Reshaping an antibody Fv against a DUF4224 domain-containing protein

An arginine on a loop between two helices marked the middle of the site on the target, a DUF4224 domain-containing protein. All structures and binding outcomes below were computed, and none was measured.

Target: MYLTAEQLSELTGLRPNQRAAIRRWLASRGWVFTTSATGFPQVLTRYHDARMMGQIAASQEQAAEIEPNYGAFAK

Starting Fv: VH: EVQLQQSGTVLARPGASVKMSCKASGYTSTDYEIHWVKQRPGQGLEWIGTIDMEDGEPSYNQKFKGKAKLTAVTSASTAYMEVSSLTNEDSAVYYCTRNPSSGPNALDYWGQGTSVTVSS VL: DVLMTQTPLSLPVSLGDQASISCRSSQSLGDSKGNTFLEWYLQKPGQSPKLLIYKVSNRFSGVPDRFSGSGSGTDFTLKISRVEAEDLGVYYCFQGLIGDTFGGGTKLEIK

Modelled complex:
């Protein structure tokens, strides 16, 4: 189950339809997410909750590679 | 200081297309959107769509899909809108406006508008 | 589509009066004040629109404190405590939560 567009908006402070900006916000802060075929960012609810409770460190993907780590989750 | 400079007045015939530009200056970040807004003479504001200025990704009001096409040359901080199959209903002033991802995250700077007149 | 309905369409005032403009959405724009993307814009005669209020109640930089916004859910209000000549023009509400939609506008004019 993924965060809703409204929940992503609450997390990021961005409008729900700012999909590119939301992806950049997530990537720059080490969030693990995947991207739908239409470009919407997908963050697992369980991952989000665990990270916000301090149970998962921020993911550290190839920041210099620029693209988020699509389809991967930090453990 | 941020400025959005739009291209000049267009006089066009029905059935033609027009492509107008919006160049942002005084702002070095690409983390913003350019929104396009239509205003017919004596009428209100109507939202057309938006384009992300970092990756060129557009989103549209359903009413304008197929009528308007949004593109960007992000390295030149320039957004474009092409309006096709022109009719008298397309005669309007078209504004571009900036929505940065930070700060108010609202339409904080507006271009001067491009006037398009479609006449038979 | 979210329909944004503004009332009144025209608001004649005397300088120094309080003015109140209503904006109603056809769908709820949420109950979180910090995440309700409801904005107010002023378009003065012959000018481009300008941002006044963002996220319901926050004044944009340089906007006088006589402007205030309020509301939640489907019902939002812009108030001007003492109208000045520079405040005349057309006011638009805008929502950016469910798509992007302007209201129809409210013309603030002298009686």
């Amino acid at each position: 189950m993924y965060l809703t567009a409204e929940q992503l908006s609450e997390l990021t402070g961005l409008r729900p339809n700012q999909r590119a900006a939301i992806r950049r916000w997530l990537a720059s802060r080490g969030w693990v997410f995947t991207t739908s075929a239409t470009g919407f960012p997908q963050v697992l609810t369980r991952y989000h909750d665990a990270r916000m409770m301090g149970q998962i460190a921020a993911s550290q993907e190839q920041a210099a590679e620029i693209e988020p780590n699509y389809g991967a989750f930090a453990k | 200081e941020v400025q959005l400079q739009q291209s000049g007045t267009v006089l066009a015939r029905p059935g033609a297309s027009v492509k107008m530009s919006c160049k942002a200056s005084g702002y070095t970040s690409t983390d913003y959107e350019i929104h396009w807004v239509k205003q017919r003479p004596g009428q209100g504001l109507e939202w057309i769509g938006t384009i992300d200025m970092e990756d060129g990704e557009p989103s549209y009001n359903q009413k304008f899909k197929g009528k308007a096409k949004l593109t960007a040359v992000t390295s030149a901080s320039t957004a474009y809108m092409e309006v096709s199959s022109l009719t008298n209903e397309d005669s309007a002033v078209y504004y571009c406006t900036r929505n940065p991802s930070s700060g108010p995250n609202a339409l904080d700077y507006w271009g001067q508008g491009t006037s398009v007149t479609v006449s038979s | 589509d979210v329909l944004m309905t503004q009332t009144p369409l025209s608001l004649p005032v005397s300088l120094g009066d309080q003015a109140s403009i209503s904006c109603r959405s056809s769908q709820s724009l949420g109950d979180s004040k910090g995440n309700t993307f409801l904005e107010w814009y002023l378009q003065k005669p012959g000018q481009s629109p300008k941002l006044l209020i963002y996220k319901v109640s926050n004044r944009f930089s340089g906007v006088p404190d006589r402007f205030s916004g309020s509301g939640s859910g489907t019902d939002f209000t812009l108030k001007i405590s003492r109208v000045e000549a520079e405040d005349l023009g057309v006011y638009y509400c805008f929502q950016g939560l469910i798509g992007d939609t302007f209201g129809g506008g409210t013309k603030l004019e002298i009686k």

That arginine, R15, lay in the loop from G13 to Q18. The preceding helix carried E6, S9 and E10, and the following one R19, R23 and R24. Binder residues are marked VH or VL and numbered sequentially along each chain, while unmarked residues are the target's. The starting Fv served as the first running best.

1. The first variant combined VH S59R and VH N105Y. The serine had hydrogen-bonded to R19, and the asparagine to Q18 and the G13 backbone. It came out behind in the prediction. The arginine bonded to the N17 backbone, while the tyrosine lay against G13 and L14 and made a backbone bond to R15. These apparently did not repay the loss of the original bonds and of a salt bridge from VH D31 to R24.

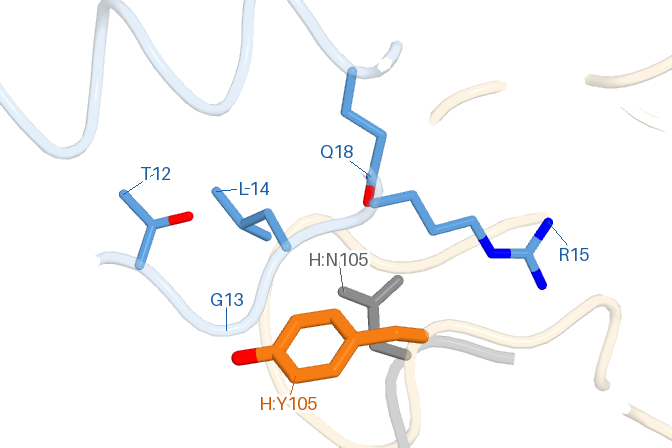
VH N105Y near G13, L14, R15 and Q18, with the old side chain gray, the new one orange and target residues blue. Dashes in these pictures mark polar contacts in a single prediction; the text goes by what most predictions agree on, which may be fewer bonds.

2. VH D52Y replaced an aspartate that rested on A20 and paired with R24, and VL K55F a lysine that grazed G13. The prediction put this variant far behind, with no reliable placement on the target. A bulky, neutral ring probably suited the spot beside R24 poorly, though either swap could have been responsible.

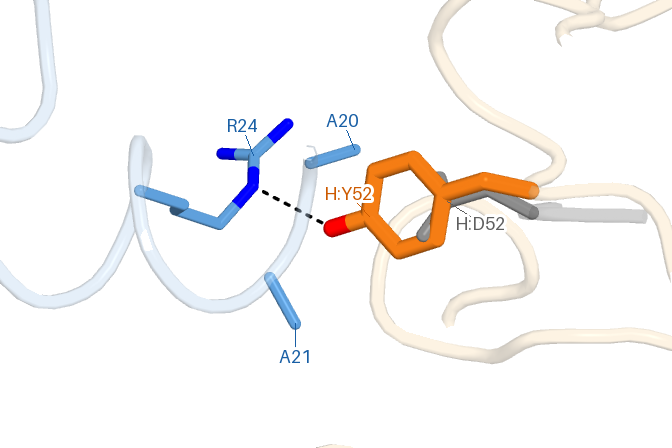
VH D52Y beside A20, A21 and R24.

3. VH D55E lengthened an acid paired with R23, and VL G96E added one where glycine had skimmed R15, P16 and N17. The pair fell behind in the prediction. Both glutamates found arginines, the first R23 and R24, the second R15. However, VH D31 lost R24, VH N105 lost Q18 and VL F37 left L14, suggesting that the new salt bridges came at the expense of the surrounding fit.

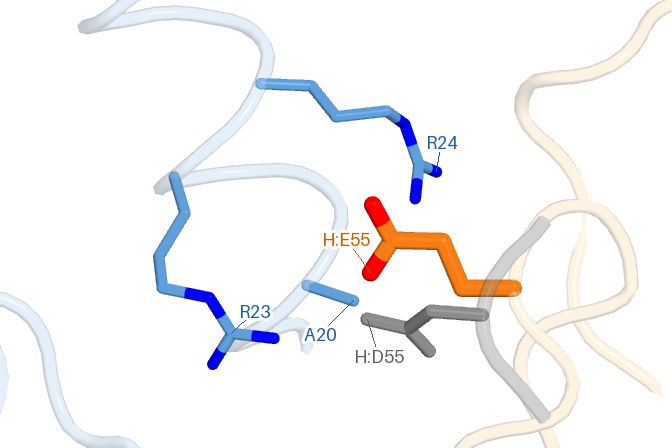
VH D55E with A20, R23 and R24.

4. Next came VH E57G, N99G and S101L. The glutamate had bridged R19 and R23, the asparagine had bonded to R15, and the serine had brushed L14, Q18, A21 and R24. This variant came out far behind, and its modelled position was uncertain. Two glycines removed polar contacts and may also have loosened the binding loops.

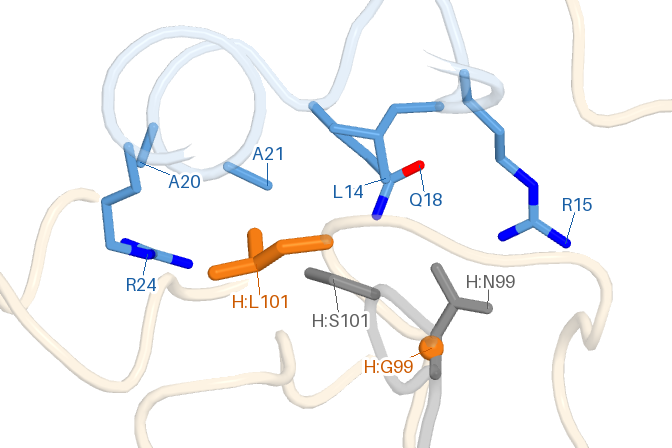
VH S101L and N99G, laid onto the earlier design's pose, near R15, Q18, A21 and R24.

5. VH D52E was joined by VL F37Y, L97F and D100E. The old residues had touched, respectively, A20 and R24, L14 and R15, P16, and N17. Predicted binding dropped far behind, and no trustworthy complex emerged. Each swap was conservative but added bulk, perhaps too much in total.

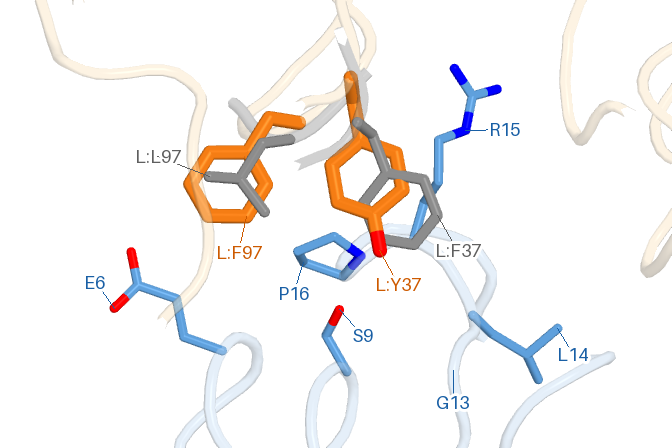
VL F37Y and L97F near L14, R15 and P16.

6. VH A106E, at a position with no steady contact, accompanied VL F37W, G96P and G99K. The phenylalanine had lain against L14 and R15, and both glycines had only skirted the target loop. The variant finished far behind in the prediction, without a dependable pose. Crowding or altered loop shape was plausible, but no single swap could be blamed.

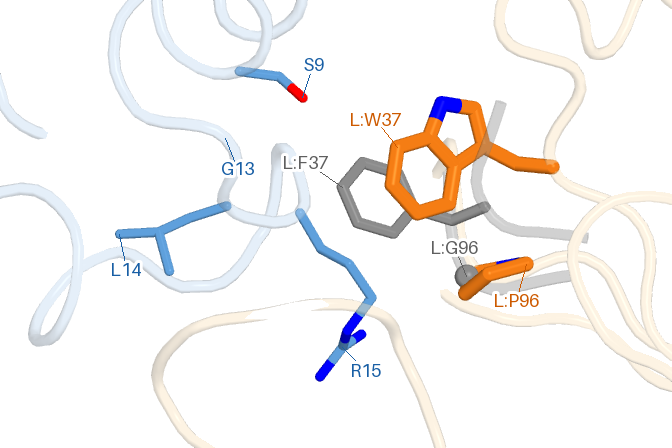
VL F37W and G96P near G13, L14 and R15.

7. VH Y32G and A106I changed two residues that made no lasting contact with the target. The prediction ranked the variant far behind and could not place it with confidence. Direct contacts offered no explanation, though these residues may have supported the binder's own loops.

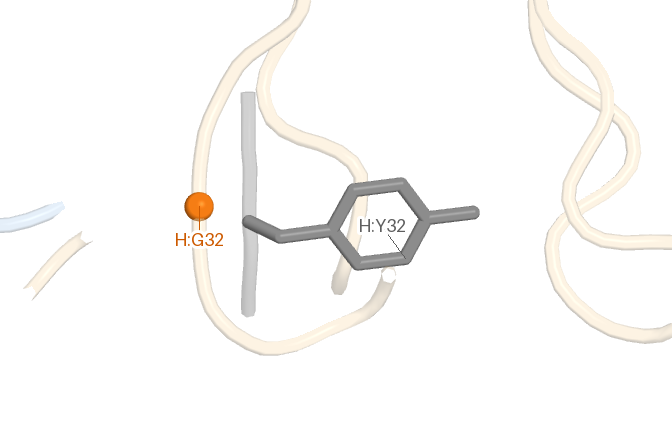
VH Y32G, with no target residue close enough to be drawn.

8. VH N99E put an acid in place of the asparagine bonded to R15, alongside VH A106E, which again replaced the noncontacting alanine. This too came out far behind, with no convincing modelled complex. A nearby arginine evidently did not guarantee a gain from added acids, although the change at VH 106 alone might have explained the result.

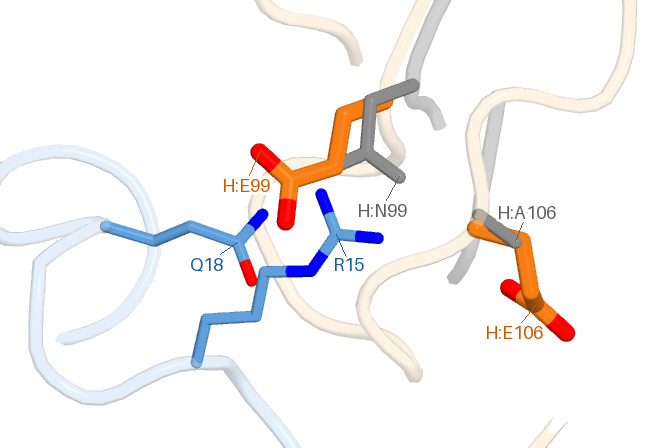
VH N99E and A106E, laid onto the earlier design's pose, with R15 and Q18.

9. VH E54Q neutralized a salt-bridge partner of R24. With it came VL D31K, at a position without steady contact, and VL L97Y, where leucine had rested on P16. The variant came out ahead in the prediction and became the running best. The glutamine still lay against R24, and the lysine just reached E6. The tyrosine kept P16 while packing and hydrogen-bonding with E6. This wider reach probably helped, as might replacing an acid with a base near E6.

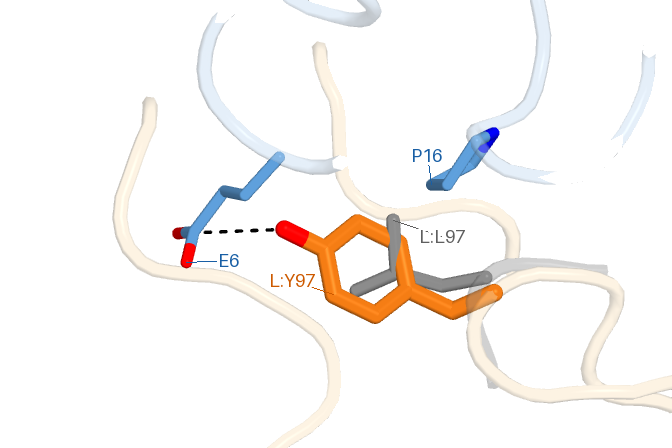
VL L97Y with E6 and P16.

10. VH D52I removed the aspartate contacting A20 and R24, and VH Q54N shortened the glutamine lying against R24. The prediction left this pair far behind. Isoleucine retained A20 but could form no salt bridge, and asparagine scarcely reached R24. A weakened hold on that arginine was the likely cost, consistent with the earlier setbacks involving VH D52.

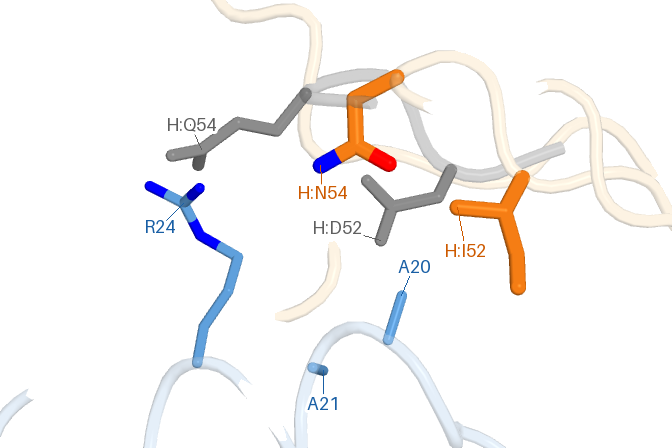
VH D52I and Q54N beside A20, A21 and R24.

11. VH N99L replaced an asparagine that by now only brushed R15 and Q18, and VL I98Y an isoleucine with no regular contact. Together they moved ahead in the prediction, giving a new running best. Leucine packed against R15 and Q18, and the new tyrosine touched E6 lightly, although VL Y97 lost its hydrogen bond there. Arginine and glutamine have hydrocarbon stems, which the leucine may have covered to advantage.

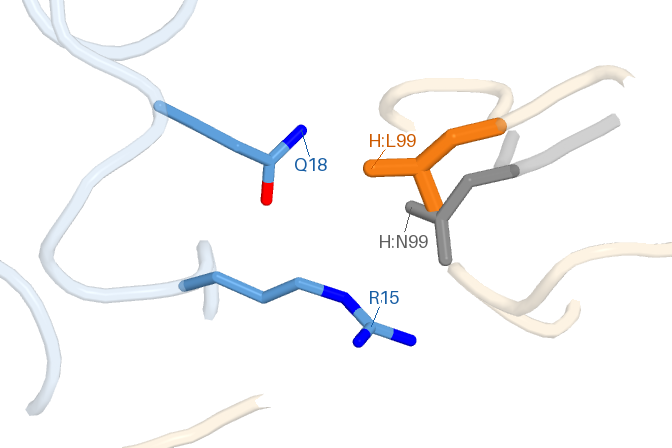
VH N99L with R15 and Q18.

12. VL N35H, F94L and Y97D followed. The asparagine had bonded to S9 and packed against S9 and E10, the phenylalanine had grazed R15, and the tyrosine had covered E6 and P16. This variant trailed in the prediction. Histidine shifted to G13, leucine still grazed R15, and aspartate hardly met P16. VL D100 traded N17 for a salt bridge to R15, which apparently could not offset the retreat from the E6 helix.

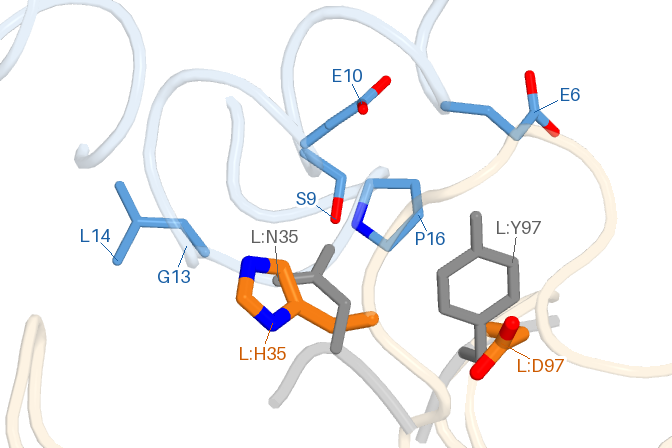
VL N35H and Y97D near E6, S9, E10, G13 and P16.

13. VH L99I altered the branching of the residue against R15 and Q18. It came with VL F94L and G96P, both at positions lightly touching R15, the glycine also skimming P16. The result was far behind in the prediction. Isoleucine kept both contacts, the new leucine stayed marginal, and proline packed against R15 and P16 with a backbone bond to N17. Despite further gains, VH E57 lost R19 and VH N105 lost G13. Proline may have distorted the fit, but the contacts did not clearly explain so large a drop.

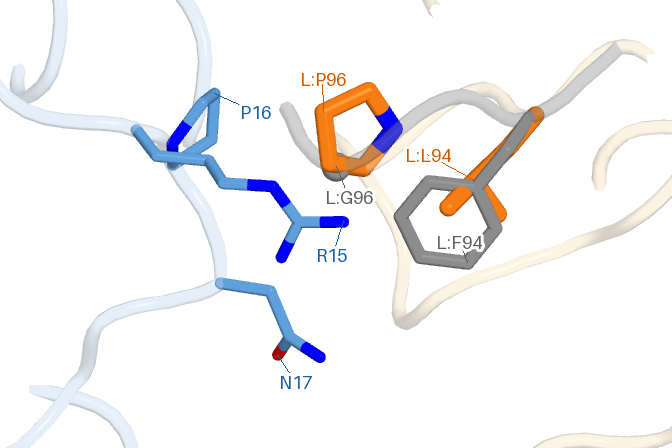
VL G96P and F94L near R15, P16 and N17, with the old binder laid onto the new pose.

14. VH D55E and N105L were combined with VL F60D and D100N. The VH aspartate had paired with R23, and the asparagine had bonded to G13 and R15. The VL phenylalanine had no steady contact, and the VL aspartate had bonded to N17. This variant pulled ahead in the prediction and became the running best. Glutamate met A20 and R24, while leucine packed against L14 and kept a backbone bond to R15. VL D60 stayed clear of the target, and VL N100 brushed R15 and N17. VH E33 and P100 gained bonds to Q18, and VH S101 to R24, though VH D31 lost its salt bridge. Leucine plausibly suited L14, but credit remained shared, particularly since VH D55E had also appeared in variant 3.

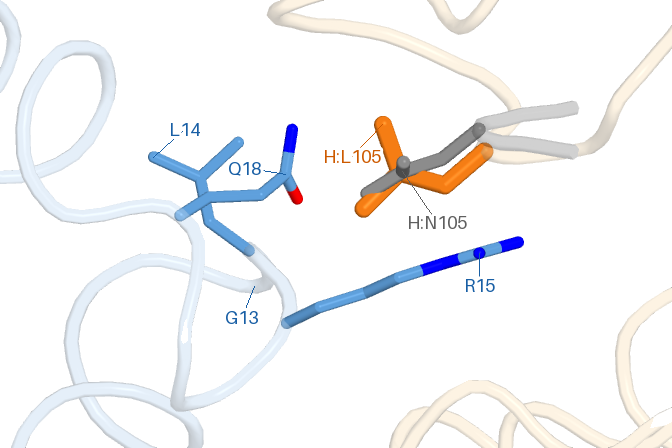
VH N105L near G13, L14, R15 and Q18, with the old binder laid onto the new pose.

15. VH E57Y came with VL N35S, E39W and K55Q. The glutamates had formed salt bridges, the VH one with R19 and R23 and the VL one with R15. The asparagine had held S9 and E10, and the lysine had no steady partner. The prediction placed the variant far behind. Tyrosine bonded to the T38 backbone, serine barely reached S9, tryptophan only grazed R15, and glutamine remained out of contact. VH E55 picked up R23, but losing two charged anchors probably outweighed that.

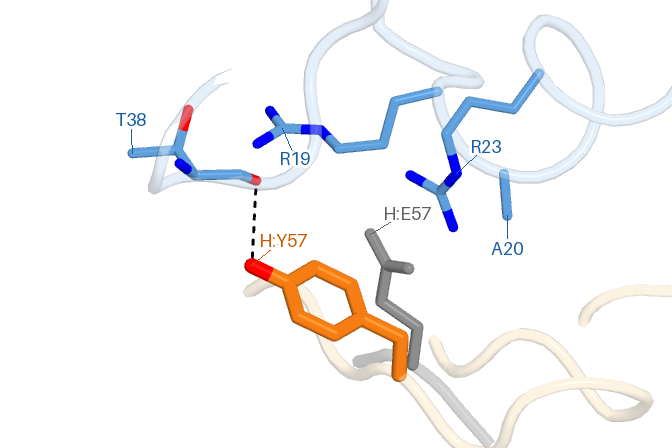
VH E57Y with R19, A20, R23 and T38.

Variant 14 was the best overall, coming out far ahead of the start with a confidently predicted interface. It carried VH E54Q, D55E, N99L and N105L, together with VL D31K, F60D, L97Y, I98Y and D100N.

Final Fv: VH: EVQLQQSGTVLARPGASVKMSCKASGYTSTDYEIHWVKQRPGQGLEWIGTIDMQEGEPSYNQKFKGKAKLTAVTSASTAYMEVSSLTNEDSAVYYCTRLPSSGPLALDYWGQGTSVTVSS VL: DVLMTQTPLSLPVSLGDQASISCRSSQSLGKSKGNTFLEWYLQKPGQSPKLLIYKVSNRDSGVPDRFSGSGSGTDFTLKISRVEAEDLGVYYCFQGYYGNTFGGGTKLEIK

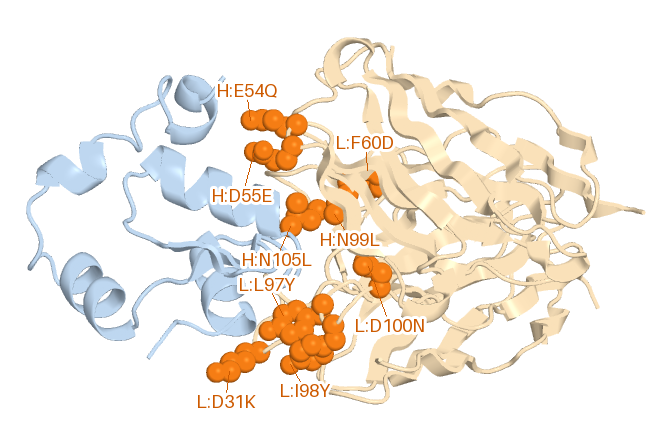
The final complex, with the target pale blue, the binder pale orange and side chains that differ from the start as orange spheres.

The predictions favored acids facing the arginines: VH D52 and E55 at R24, VH E57 at R19 and R23, and VL E39 at R15, although VH 54 could be neutral. Along the target loop they favored nonpolar packing, with leucines at VH 99 and 105 and VL F37 covering L14, R15, P16 and Q18 between them. Toward the E6 helix they favored VL Y97 spanning E6 and P16, and VL N35 bonding to S9.

Because swaps always came in groups, the cautions were inferences. The predictions argued against replacing VH D52 or E57, enlarging VH A106 or VL F37, and substituting VL G96. They also disfavored adding salt bridges to R15 where the neighboring contacts gave way.